The target is a phytocyanin domain-containing protein from Jatropha curcas, possibly a single domain of it: MALQNTAALLIFTGITFCAASVSSKTVYTVGDSDGWHLNVDYDRWTADKHFFVGDILIFNYDQDYHNVLLVKNQNFLSCDGSSPNSSYASGHDSITLTSEGDFFFICGFPGHCEAGQKLFIQVEDAETVLPNSEPYPDEW

The starting design is a 94-residue minibinder: QLLQQRLLQQQQQITAEQLKEQIREFARAVARGRPGATFLNVDNVNFKGMTREDYVEILEMLEEAAETAGPKARSYIDFYRRRIRFRYRKAHAQ

The predicted pose of the binder on its target:
């Protein structure tokens, strides 16, 4: 029987397993218990999270007063919901992140995006992220 | 057809120096209280070809613009910093 070190095998499979477990789907409820609404700091909500292809965003809201519009970067800056890439209005939307890149969500109801109901996330492909890479300093 | 699209996309790539010029225009707009008057074309920047020195300078230019910015302008600056940092780091990941 091979006397292969189980700890060494776990370290190698652990690095590969960590990459594979990062490909596991994580489900995020946008805004946590606050949900999708004005008065929520979504930049702060995103700050401690890492989004990967395959992850799922859940938007919870009263559909009579809100919706979810996937928009381009310029439309996110201007809060222009007139030509969204995708539109959701069920009150409980489950959105799978299918590709890497920048993704921008706004509420299209008048005044809501301007009042902070907007979400900007950055999605990575787990196969391209190095698990032991040192972070760049924020001032870089 | 696909080749022509790739050639047109390559012709539209923005160098670090072109991005710095856009940031200078943006900083002037911020100083006038009009951060939305200009737009940084981050999507078309060649981050893979960007040196670390240029990257650091670009982030410093945005930080300097933030020193004169009100809350609305700060939101634009933070938006651009997040996108630039993400794309640079991804382009230089091993």
């Amino acid at each position: 029987m091979a006397l292969q070190n189980t700890a060494a095998l776990l370290i190698f499979t652990g690095i590969t397993f960590c990459a594979a477990s990062v490909s596991s789907k994580t489900v995020y409820t946008v805004g946590d218990s606050d949900g999708w609404h004005l008065n929520v700091d979504y930049d702060r909500w995103t700050a401690d999270k890492h989004f990967f292809v395959g992850d799922i965003l859940i938007f919870n809201y009263d559909q009579d007063y809100h919706n979810v519009l996937l928009v381009k970067n310029q439309n996110f800056l201007s809060c222009d919901g007139s030509s969204p890439n995708s539109s959701y209005a069920s009150g409980h939307d489950s959105i799978t992140l299918t590709s890497e890149g920048d993704f921008f969500f706004i509420c299209g109801f008048p005044g809501h995006c301007e009042a902070g109901q907007k979400l900007f996330i950055q999605v990575e492909d787990a196969e391209t992220v190095l698990p032991n890479s040192e972070p760049y300093p924020d001032e870089w | 057809q696909l080749l022509q699209q790739r050639l047109l996309q390559q012709q539209q790539q923005i160098t670090a120096e072109q991005l710095k010029e856009q940031i200078r225009e943006f900083a002037r707009a911020v100083a006038r209280g009009r951060p939305g008057a200009t737009f940084l074309n981050v999507d078309n920047v060649n981050f893979k070809g960007m040196t670390r020195e240029d990257y650091v300078e670009i982030l410093e230019m945005l930080e300097e613009a933030a020193e004169t910015a009100g809350p609305k302008a700060r939101s634009y600056i933070d938006f651009y910093r997040r996108r630039i940092r993400f794309r640079y780091r991804k382009a230089h990941a091993q």

The target's site combines a helical patch (N73, Q74, F76, L77), strand residues including D102, F104, F120 and Q122, and loops carrying E100 and the tail that ends at W140. The binder meets it mainly with helix 4, helped by helix 3 and a loop.

All structures and binding effects here come from computation, not measurement. Each round makes substitutions in the incumbent, the best binder so far, and is judged against it.

## Round 1: Y80H

Binder Y80, in helix 4, rests against target L77. Would Y80H hurt binding?

Result: Yes, it's predicted to hurt, and no reliable pose emerges. The smaller, more polar histidine is probably a poorer partner for leucine.

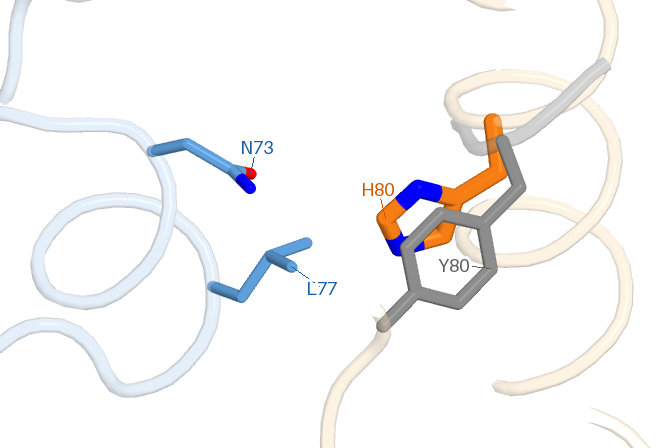
Y80H beside target N73 and L77, with the old side chain gray, the new one orange and target residues blue. Only one of the repeated predictions is pictured each time, with dashes for its possible hydrogen bonds; some don't hold up in repeat predictions, and the text doesn't count them.

## Round 2: F79W, R89L

In helix 4, F79 nestles among target N73, F76, L77, F104 and F120, while R89 touches target Y136. Do F79W and R89L improve or worsen binding?

Result: They worsen predicted binding, leaving the pose uncertain. Tryptophan may crowd the hydrophobic patch, though R89L could also be responsible.

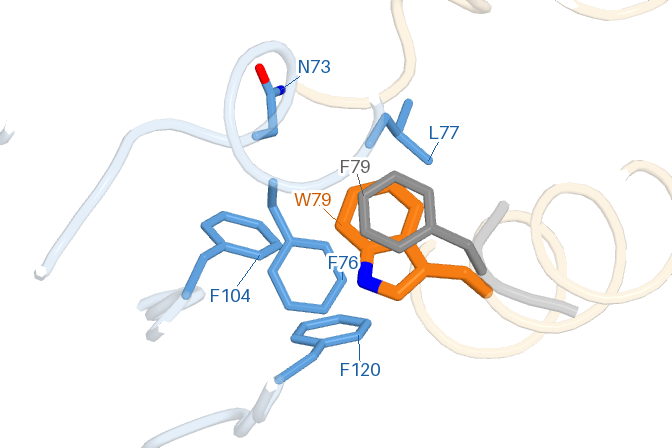
F79W with target F76, L77, F104 and F120.

## Round 3: R85F, A93V

R85, in helix 4, grazes target D138 and W140; A93, in the end loop, has no lasting contact. Suppose we swap in R85F and A93V. Is that an upgrade?

Result: No, a predicted downgrade, without a dependable pose. Such sparse contacts do not explain the loss.

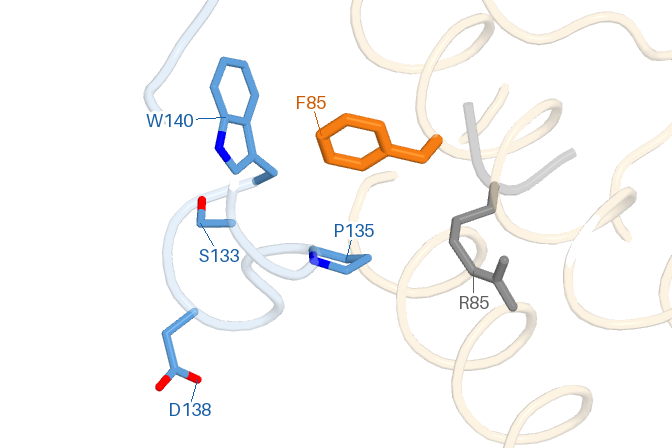
R85F near target D138 and W140.

## Round 4: F39L, Y55F

The binder's loop residue F39 lies against target N73, Q74 and L77, and Y55 in helix 3 against target W140. Would F39L with Y55F hurt?

Result: Yes, binding is expected to suffer, and the placement becomes uncertain. Losing either the ring at 39 or the hydroxyl at 55 could matter.

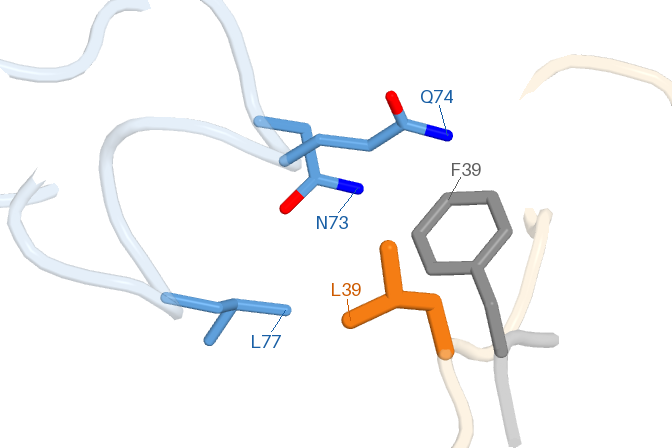
F39L with target N73, Q74 and L77.

## Round 5: R85K, K90R

In helix 4, R85 brushes target D138 and W140, and K90 forms a salt bridge with target E100. Do R85K and K90R improve or worsen binding?

Result: They improve predicted binding, and this becomes the incumbent. R90 keeps the bridge, while K85 makes no stable contact. Arginine's broader charged group may suit E100, but neither substitution is tested alone.

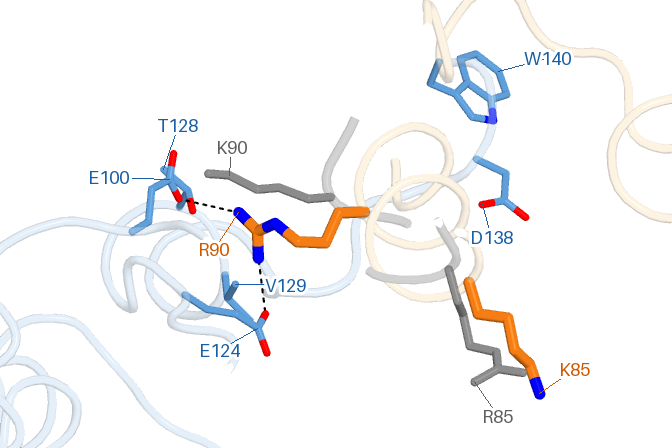
K90R and R85K with target E100, D138 and W140.

## Round 6: R83L

R83, in helix 4, pairs with target D102 and lies against target F104 and F120. Would swapping in R83L be an upgrade?

Result: Yes, a large predicted upgrade, and it is carried forward. The pose shifts, and L83 touches target N73 and D102. A compact, uncharged side chain may sit more easily beside the aromatic patch, especially as binder R87 already offers D102 a charge partner.

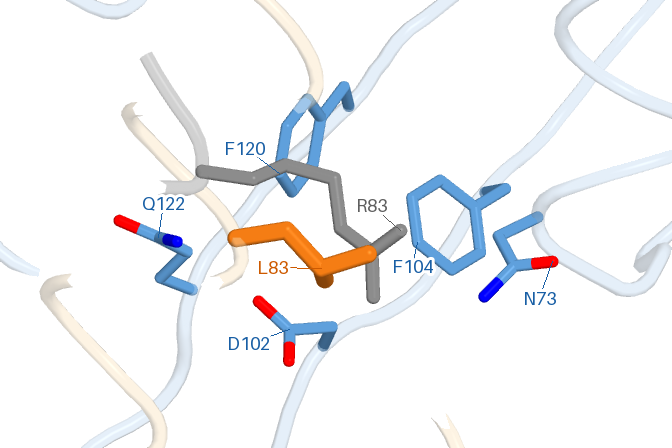
R83L among target N73, D102, F104 and F120.

## Round 7: Y88W

Y88, in helix 4, has no consistent target contact. Would Y88W hurt?

Result: No, the prediction shows no real effect, so the incumbent stays. W88 reaches target P131, apparently too peripheral a contact to matter.

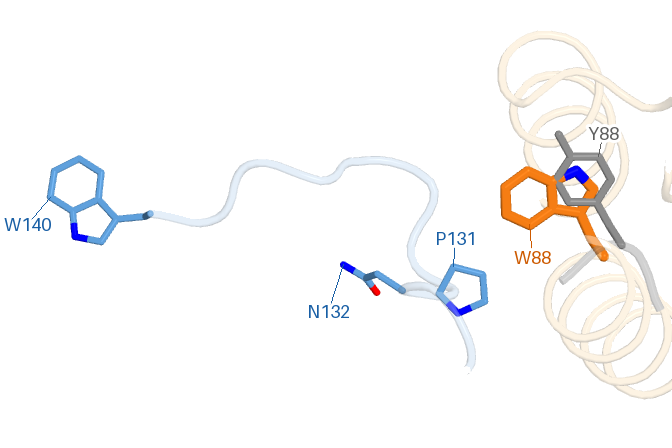
Y88W near target P131 and W140.

## Round 8: L59Y, Y88D, R89N

L59, in helix 3, skims target D138. In helix 4, Y88 has no steady partner and R89 touches target S133. Do L59Y, Y88D and R89N improve or worsen binding?

Result: They worsen it sharply in the prediction, with no trustworthy pose. Adding negative charge and removing positive charge near the acidic tail may contribute, but the three effects cannot be separated.

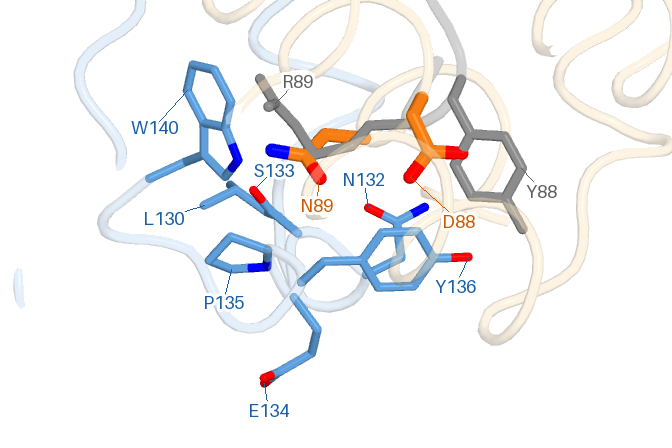
R89N and Y88D near target S133, E134 and Y136.

## Round 9: R87K, R90E

In helix 4, R87 and R90 form salt bridges with target D102 and E100, respectively. Suppose they become R87K and R90E. Is that an upgrade?

Result: No, a steep predicted downgrade, with no convincing pose. E90 probably repels target E100, although lysine at 87 may also cost something.

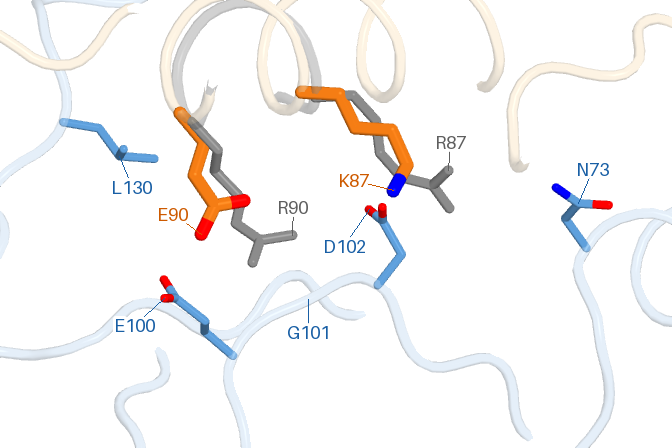
R90E and R87K with target E100 and D102.

## Round 10: D43H, F79W

The binder's D43, in a loop, hydrogen-bonds to target N73, and F79 covers the hydrophobic patch. Would D43H with F79W hurt?

Result: Yes, it's predicted to hurt badly, and the pose is unresolved. Both variants containing W79 lose ground, which suggests crowding, but the hydrogen bond may be lost here too.

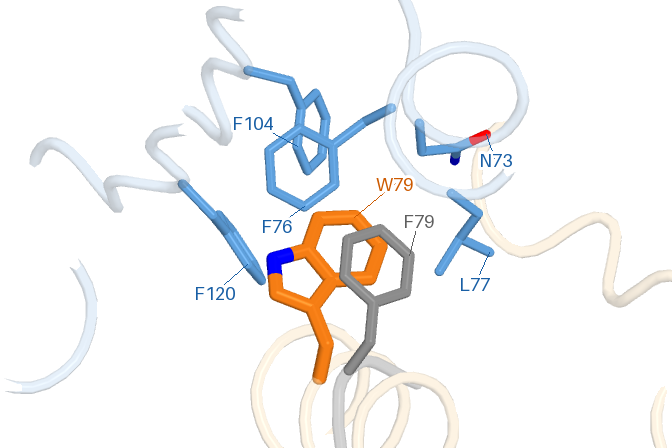
F79W with target N73, F76, F104 and F120.

## Round 11: R82T, K85H

R82, in helix 4, forms a salt bridge with the target's D43, lies on target F120 and hydrogen-bonds to its backbone. Its own backbone bonds to target Q122. Nearby K85 just reaches target S133 and W140. Do R82T and K85H improve or worsen binding?

Result: They greatly worsen predicted binding, and no firm pose is found. Threonine lacks arginine's reach and charge, making R82T the likelier cause.

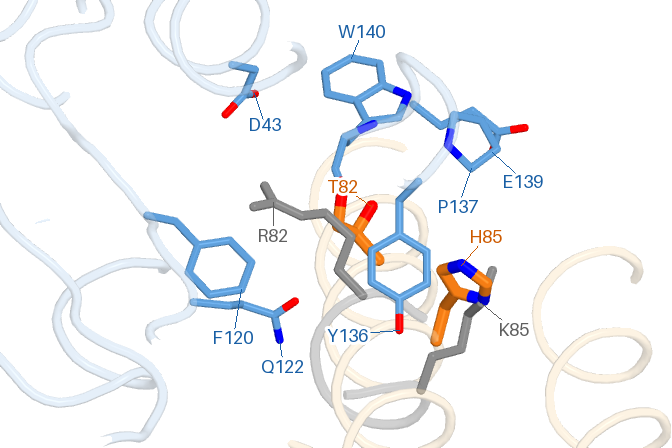
R82T and K85H with target D43, F120, Q122 and W140.

## Round 12: F79G

F79 sits among target N73, F76, L77, F104 and F120. Would F79G alone be an upgrade?

Result: No, a severe predicted downgrade, lacking a reliable pose. Glycine presumably leaves the patch uncovered and may also loosen helix 4.

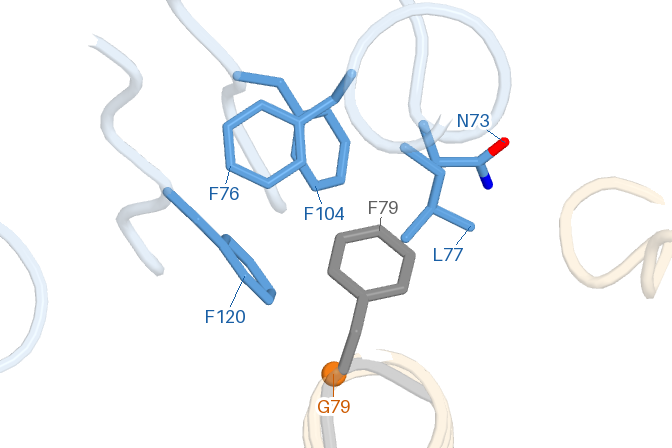
F79G with target F76, L77, F104 and F120.

## Round 13: Y55V, F86L

Y55 now only grazes target D138, while F86, in helix 4, lies across target G101, D102, Q122 and E124. Would Y55V with F86L hurt?

Result: Yes, the expected loss is large and the placement unclear. Leucine may cover the strands less well than a flat ring, though Y55V could share the blame.

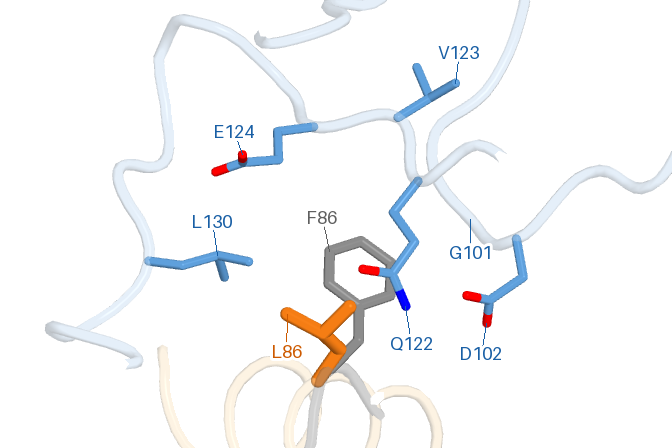
F86L against target G101, D102, Q122 and E124.

## Round 14: L59F, F79Q, R89K

L59 brushes target D138, F79 occupies the hydrophobic patch, and R89 touches target S133. Do L59F, F79Q and R89K improve or worsen binding?

Result: They worsen predicted binding greatly, with no settled pose. Polar glutamine among nonpolar rings is the leading suspect of the three.

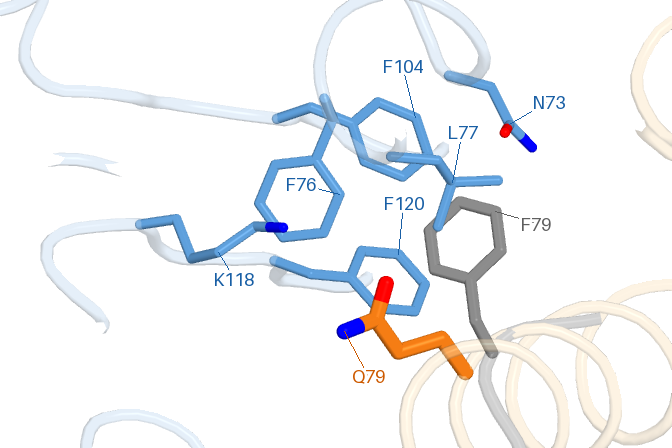
F79Q with target F76, L77, F104 and F120.

## Round 15: F79R, R89L

Again F79 starts on the hydrophobic patch and R89 against target S133. Suppose we swap in F79R and R89L. Is that an upgrade?

Result: No, a major predicted downgrade, without a credible pose. Burying a charge near target K118 is probably costly, though R89L may add to the loss.

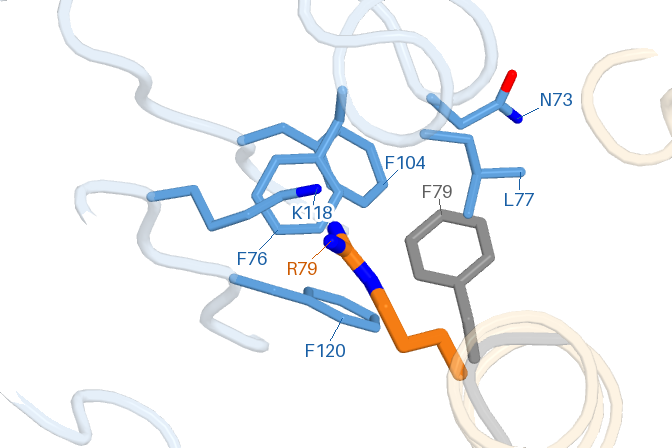
F79R with target F104, K118 and F120.

## Round 16: A93R

A93, in the end loop, lightly touches target L130 and P131. Would A93R hurt?

Result: No, predicted binding is about the same, and the incumbent stays. R93 gains a salt bridge with target E100 and a hydrogen bond to target T128. Exposure to water and the cost of ordering a flexible end may offset these gains.

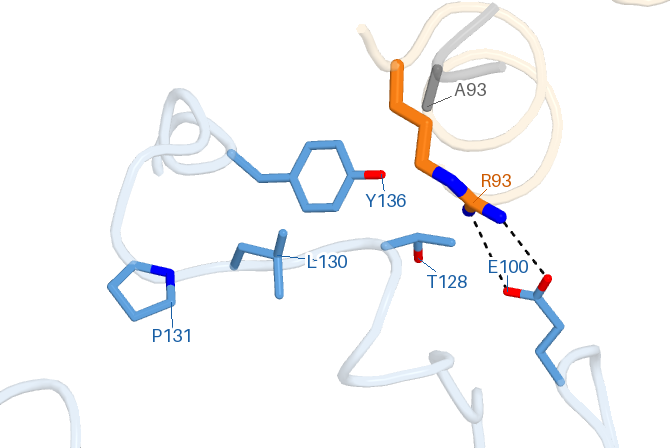
A93R with target E100, T128, L130 and P131.

## Round 17: R28A, Y55A, A93R

R28, in helix 2, has no stable target contact; Y55 skims target D138, and A93 skims target L130 and P131. Do R28A, Y55A and A93R improve or worsen binding?

Result: They improve predicted binding, and all three are kept. The pose shifts: binder A55 and R52 meet target W140, L83 leaves target D102, and A28 remains clear of the target. R93 bonds to target E100 and T128 and touches V129.

Since A93R alone is neutral, the gain probably needs at least one of the new alanines. A smaller residue at 55 may make room for W140, although valine there fares poorly when paired with F86L.

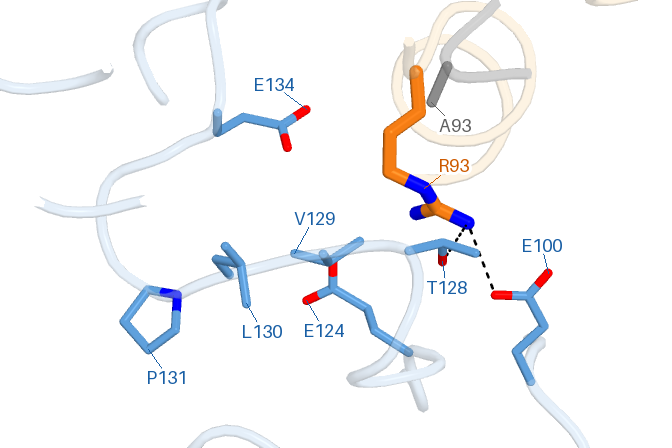
A93R with target E100, T128 and V129.

## Round 18: Y88W

In the shifted pose, Y88 rests against target W140. Would Y88W be an upgrade now?

Result: No, more of a wash in the prediction, so Y88 stays. W88 also touches W140, and either ring seems to serve.

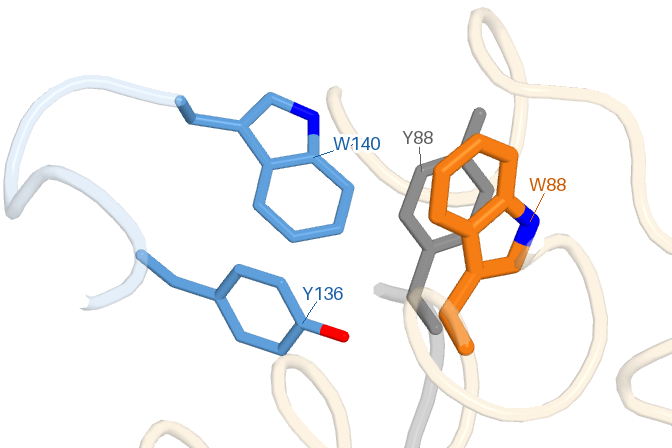
Y88W beside target Y136 and W140.

## What this target wants

The best design comes from round 17 and carries R28A, Y55A, R83L, R85K, K90R and A93R. It has a confidently modelled interface and is predicted to bind far better than the start: QLLQQRLLQQQQQITAEQLKEQIREFAAAVARGRPGATFLNVDNVNFKGMTREDAVEILEMLEEAAETAGPKARSYIDFYRRLIKFRYRRAHRQ

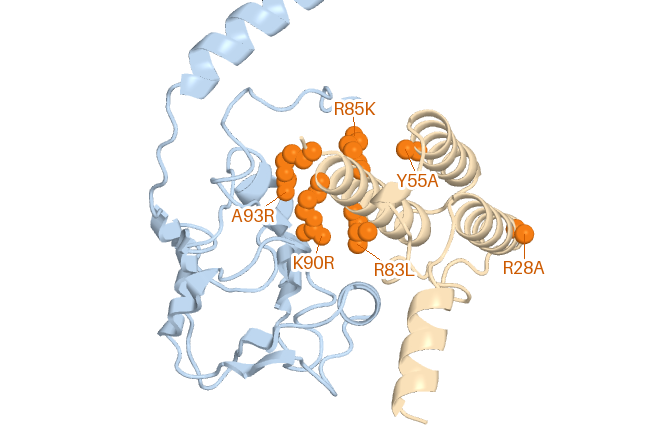
The final complex, with the target pale blue, the binder pale orange and side chains changed from the start as orange spheres.

The predictions favor an aromatic core. Binder F79 covers target F76, L77, F104 and F120, with binder Y80 and F39 against L77 and F86 across the strands. At 83, leucine is strongly preferred to arginine, despite the lost salt bridge.

Around this core, the models favor positive side chains facing the target's acids: R82 at D43, R87 at D102, and R90 and R93 at E100. Target W140 lies against helix 3, including the small A55, and against binder position 88, where tyrosine and tryptophan do equally well.

The predictions argue against glycine at 79 and histidine at 80. With less certainty, because other substitutions accompany them, they also disfavor bulkier, polar or charged residues at 79, a short residue at 82, leucine at 39 or 86, and an acid at 90.